Designing an antibody Fv against a bacterial DUF3718 domain-containing protein

How does an antibody grip a surface that is comfortable in water? That was the problem posed by this site on a bacterial DUF3718 domain-containing protein. Its helices and loops mixed carboxylates, amides and hydroxyls with a few hydrophobic side chains, and a polar group that gives up its water needs a well-placed partner in return.

The target's sequence was: MKIQHAFAALTLGCLSLGATAAMSPDVENKLIAVCKTGLSDSQVQFLSTMKEHRINETRVFPRLVCNGETFYDFAVSNGSNRTAERIARYLPGKVTIKDLAMNHADEMLYVEFDK

The Fv started out as: VH: EVQLVQSGAEVKKPGASVKVSCKASGYNIFYSGMYWVRQAPGQGLEWIGEILAYSRKINFNEKFKSRATLTVDTSTSTAYLELSSLRSEDTAVYYCARGRTGGYWGQGTLVTVSS VL: DIQMTQSPSSLSASVGDRVTITCKASQNVKSFLAWFQQKPGKAPKGLIYSASRLHSGVPSRFSGSGSGTDFTLTISSLQPEDFATYYCQQVYSVPFTFGQGTKVEIK

Every structure and binding effect described here came from computational prediction rather than measurement. Binder residues carry a VH or VL label, and numbering runs sequentially along each chain, not by an antibody scheme.

At the outset, VH Y31 lay against the target's L39, F74, F113 and D114. CDR-H3 reached from target E69 to N81, while VL met target Y72, D73, N81 and E85. At each step, a script edited the best design so far, which we will call the parent sequence.

Step 1. We began with VH S32K, in CDR-H1. Put simply, the binder was predicted to stick about as tightly as before. The serine's backbone had hydrogen-bonded to target N78, whereas lysine formed a salt bridge with target E69 and leaned on S77. VH T101 also gained contact with target S77, but VH G33 lost its backbone bond to that residue, and VH R98 lost its packing against target E69. The gains and losses seemingly cancelled, and the edit was not kept.

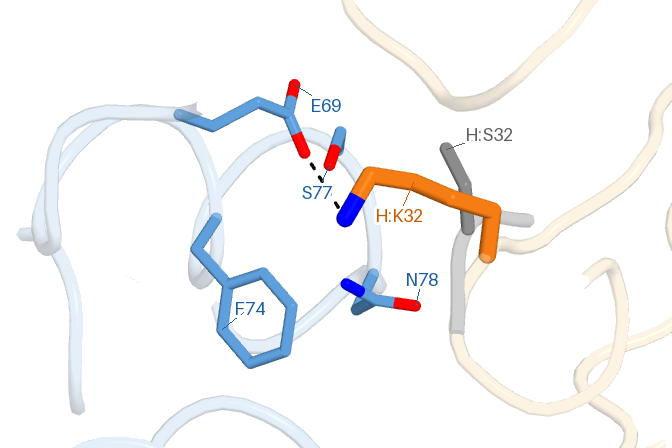
VH S32K is shown with the old side chain in gray, the new one in orange, and target E69, F74, S77 and N78 in blue. Throughout, dashed lines are the polar contacts of just the one model drawn; the text counts only contacts that most of the models share.

Step 2. VH R98S, in CDR-H3, was expected to render the binder far less potent at binding than the parent sequence. Arginine had rested against target E69 and formed a salt bridge with it. The variant could not be placed reliably, so its contacts were unknown. Serine has neither the reach nor the charge to pair with that carboxylate, which probably explained the loss. Arginine stayed.

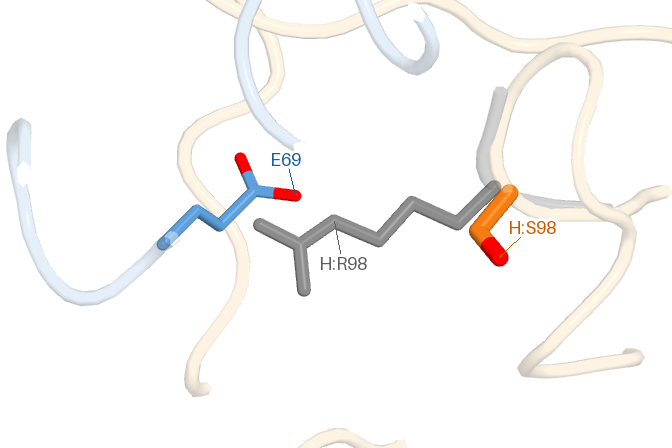
VH R98S is overlaid on the parent's pose beside target E69.

Step 3. The VL V94T variant, edited in CDR-L3, was modelled to bind about as well as the parent sequence. Threonine keeps valine's branched shape while trading a methyl for a hydroxyl. Neither residue made lasting contact with the target, so the added polarity presumably had little to act on. Valine was retained.

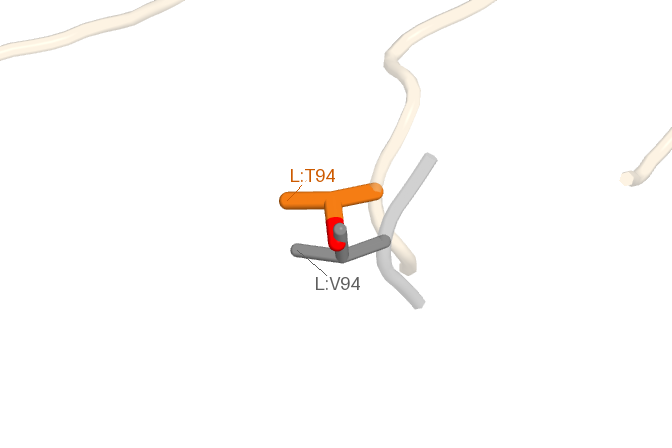
VL V94T is shown, with no target residue near enough to draw.

Step 4. With VH Y54M in CDR-H2 and VH R100Y in CDR-H3 installed together, the design was predicted to be a far inferior binder. VH Y54 had covered target L39. VH R100 had lain against target G79, hydrogen-bonding to its backbone and to target N81. No dependable arrangement emerged for the variant. Losing either the ring on the leucine or the arginine's hydrogen-bond donors could have mattered, and this step could not separate them. Both edits were dropped.

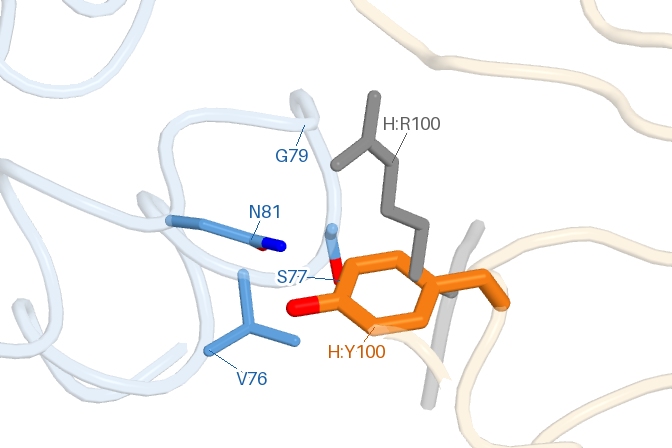
VH R100Y is overlaid on the parent's pose near target V76, S77, G79 and N81.

Step 5. Binding was next examined for VH R100F together with VL Y92R, in CDR-L3, and the computed result was a large loss. VL Y92 had only grazed target N81, while VH R100 had bonded to target G79 and N81. The new complex was too uncertain to interpret. Suspicion fell on removing the VH arginine, a change shared with the previous step, although neither pair isolated it. The parent sequence stood.

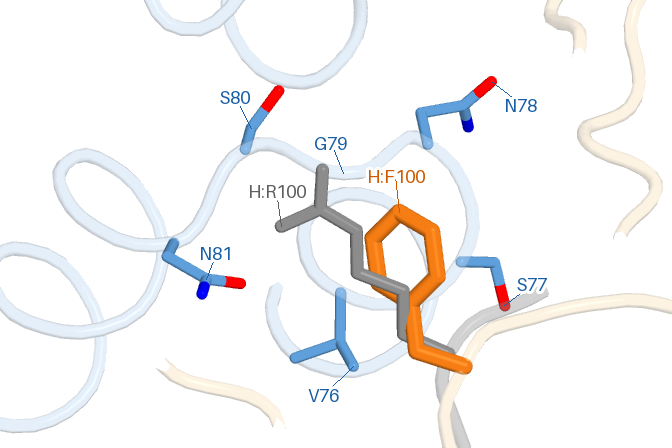
VH R100F is overlaid on the parent's pose along target residues V76 through N81.

Step 6. VH T101S, in CDR-H3, made the binder stick less tightly in the prediction. Threonine had nestled against target V76, but serine merely brushed target E69, D73, V76 and S77. The difference between these side chains is one methyl group, and that methyl likely gave the valine a small hydrophobic partner. Threonine stayed.

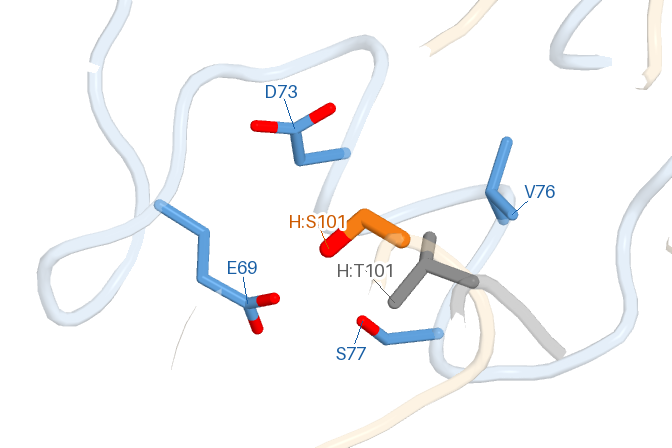
VH T101S is shown with target E69, D73, V76 and S77.

Step 7. VL Y92W was expected to render the binder more potent at binding than the parent sequence. Where tyrosine had scarcely reached target N81, tryptophan settled against it, and its backbone formed a hydrogen bond to that asparagine. The broader indole plausibly covered the amide better and helped position the loop. This edit was carried forward into the new parent sequence.

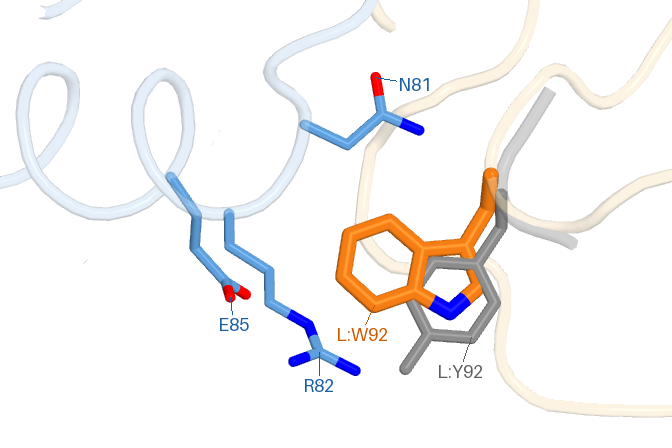
VL Y92W is shown with target N81, R82 and E85.

Step 8. The VL F96L variant, also edited in CDR-L3, was predicted to bind better. Neither side chain engaged the target consistently, and the changes appeared over in VH. The backbone of VH G33 switched its hydrogen bond from target S77 to N78, while VH Y31 and S32 lost theirs to N78. VH R100 gained packing and a backbone-to-backbone bond with target S77. This part of CDR-L3 commonly lies between the variable domains, so a smaller side chain may have let the VH loops resettle. Leucine joined the parent sequence.

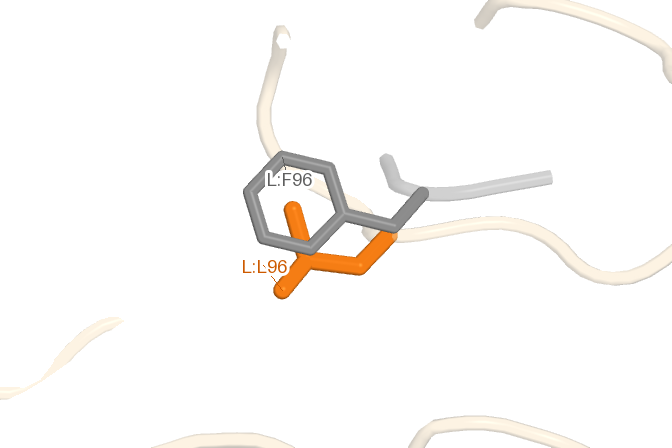
VL F96L is shown, with no target residue near enough to draw.

Step 9. With VH R100Q installed alone, the design was modelled as a far inferior binder. In the current parent, arginine lay along target S77 and G79, with its backbone bonded to that of S77. The glutamine variant had no trustworthy placement. Glutamine can donate hydrogen bonds but is shorter and neutral, suggesting that polarity alone was insufficient here. The edit was discarded.

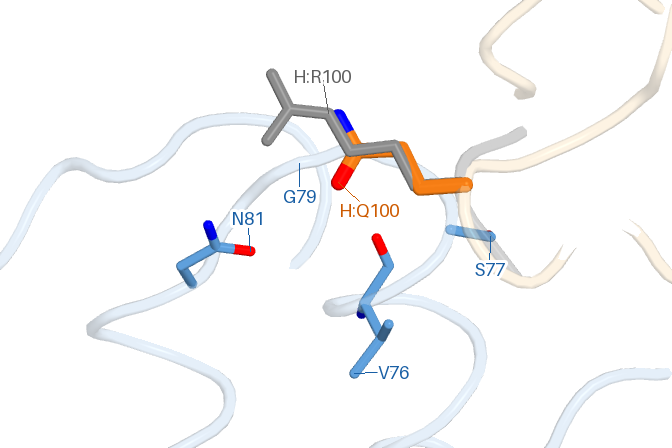
VH R100Q is overlaid on the parent's pose near target V76, S77, G79 and N81.

Step 10. For VH F30R, in CDR-H1, the computed result was a large loss of binding. Neither residue held a stable contact with the target, yet the neighbours suffered. VH N28 lost a hydrogen bond to the backbone of target D114, VH Y31 came away from target L39, and VH G33 lost its backbone bond to target N78. Phenylalanine may have braced the loop in a way that a flexible, charged side chain could not. It was retained.

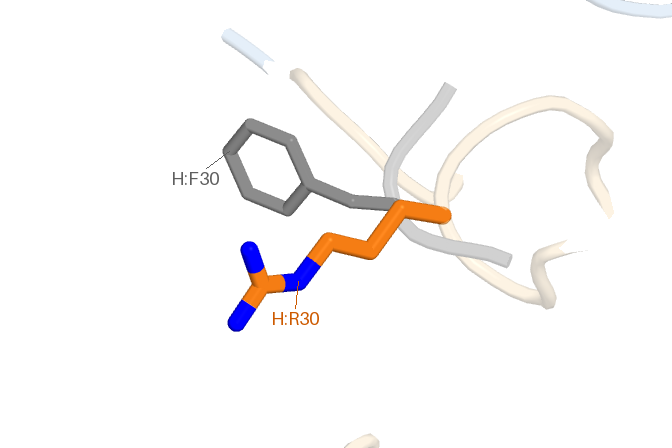
VH F30R is shown, with no target residue near enough to draw.

Step 11. VH R100T, put simply, was predicted to make the binder stick far less tightly. The variant's position on the target remained unresolved. Threonine is short and branches close to the backbone, so it probably could not stretch along target S77 and G79 as arginine had. The parent sequence was unchanged.

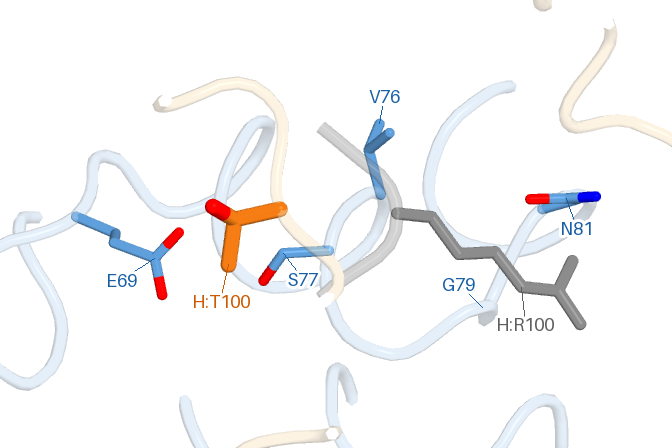
VH R100T is overlaid on the parent's pose near target E69, V76, S77, G79 and N81.

Step 12. VL Y49W, a framework edit, was expected to leave the binder less potent at binding. Tyrosine had both pressed against target D73 and hydrogen-bonded to it. Tryptophan preserved the packing but lost the bond. The phenolic hydroxyl apparently met the carboxylate at a geometry that the indole nitrogen could not match, and tyrosine stayed.

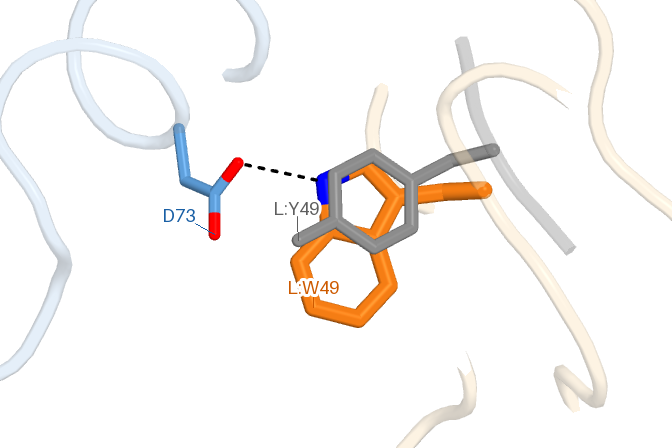
VL Y49W is shown with target D73.

Step 13. The variant combining VH N28T and VH G33I, both in CDR-H1, was predicted to bind better. VH T28 gave up the hydrogen bond to the backbone of target D114 and only skimmed target N67, F113 and D114. VH I33 kept its backbone bond to target N78 and added packing against it. VH Y31 regained its own backbone bond to that asparagine, while VH L52 lost contact with it. Isoleucine filling space beside the amide was a tempting explanation, but neither edit was tested alone. Both entered the parent sequence.

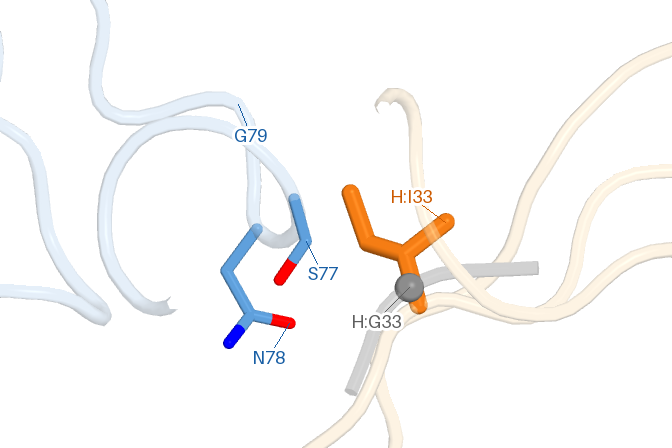
VH G33I is shown with target S77, N78 and G79.

Step 14. With VH R100S installed, the design came out as a far inferior binder in the prediction. Arginine had still been lying along target S77 and G79, and the serine variant yielded no convincing complex. Serine could in principle make the same backbone bond to target S77, so the arginine's length, its charge, or both seemed to matter. The edit was not kept.

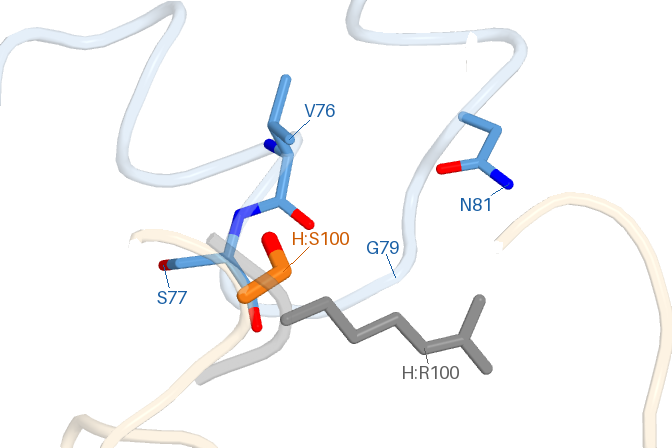
VH R100S is overlaid on the parent's pose near target V76, S77, G79 and N81.

Step 15. Binding was examined for VH I33D, and the computed result was a large loss relative to the parent sequence. Isoleucine had offered target N78 both packing and a backbone bond. With aspartate, the binder sat differently on the target, and the new side chain made only glancing contact with target T70. Since even glycine had supported the original arrangement, lost bulk seemed a less likely cause than the cost of burying a negative charge. Isoleucine stayed.

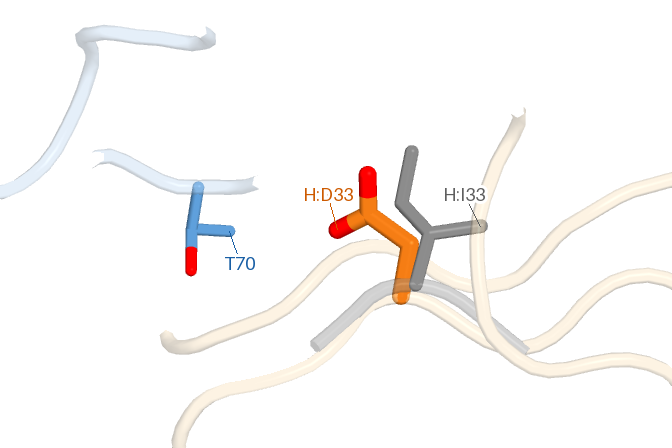
VH I33D is shown near target T70, with the parent overlaid on the variant's pose.

The best design was therefore the one from step 13, carrying VH N28T and G33I with VL Y92W and F96L. It was predicted to bind far better than the starting Fv, and its interface was modelled with confidence.

Its sequence was: VH: EVQLVQSGAEVKKPGASVKVSCKASGYTIFYSIMYWVRQAPGQGLEWIGEILAYSRKINFNEKFKSRATLTVDTSTSTAYLELSSLRSEDTAVYYCARGRTGGYWGQGTLVTVSS VL: DIQMTQSPSSLSASVGDRVTITCKASQNVKSFLAWFQQKPGKAPKGLIYSASRLHSGVPSRFSGSGSGTDFTLTISSLQPEDFATYYCQQVWSVPLTFGQGTKVEIK

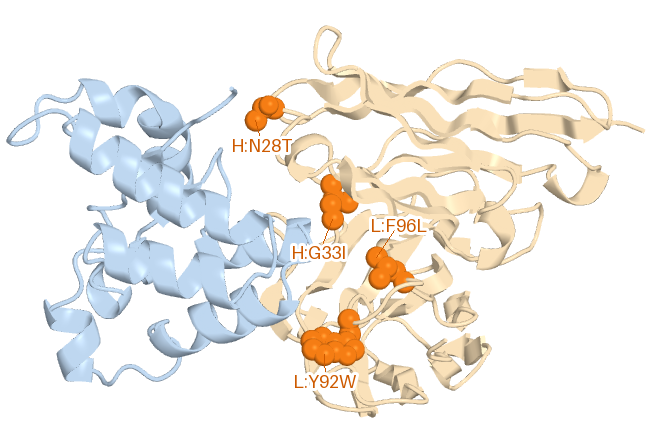
The whole final complex is shown with the target in pale blue, the binder in pale orange, and the side chains that differ from the start as orange spheres.

So what did this target want? In CDR-H3, the predictions favored arginine at VH 98 to pair with target E69, arginine at VH 100 along target S77 and G79, and threonine at VH 101 against target V76. They favored covering the target's asparagines while bonding to them through the backbone, with tryptophan at VL 92 for N81 and isoleucine at VH 33, introduced alongside VH T28, for N78. They also preferred tyrosine at VL 49 for target D73 and, behind the contact surface, phenylalanine at VH 30 and leucine at VL 96.

Other contacts completed the modelled interface without being tested individually. VH Y31, L52 and Y54 gathered around target L39, VL S50 and R53 met target Y72, and VL K30 and F32 met target E85.

The predictions argued against replacing either CDR-H3 arginine, putting arginine at VH 30 or aspartate at VH 33, and giving up the methyl of VH T101 or the hydroxyl of VL Y49.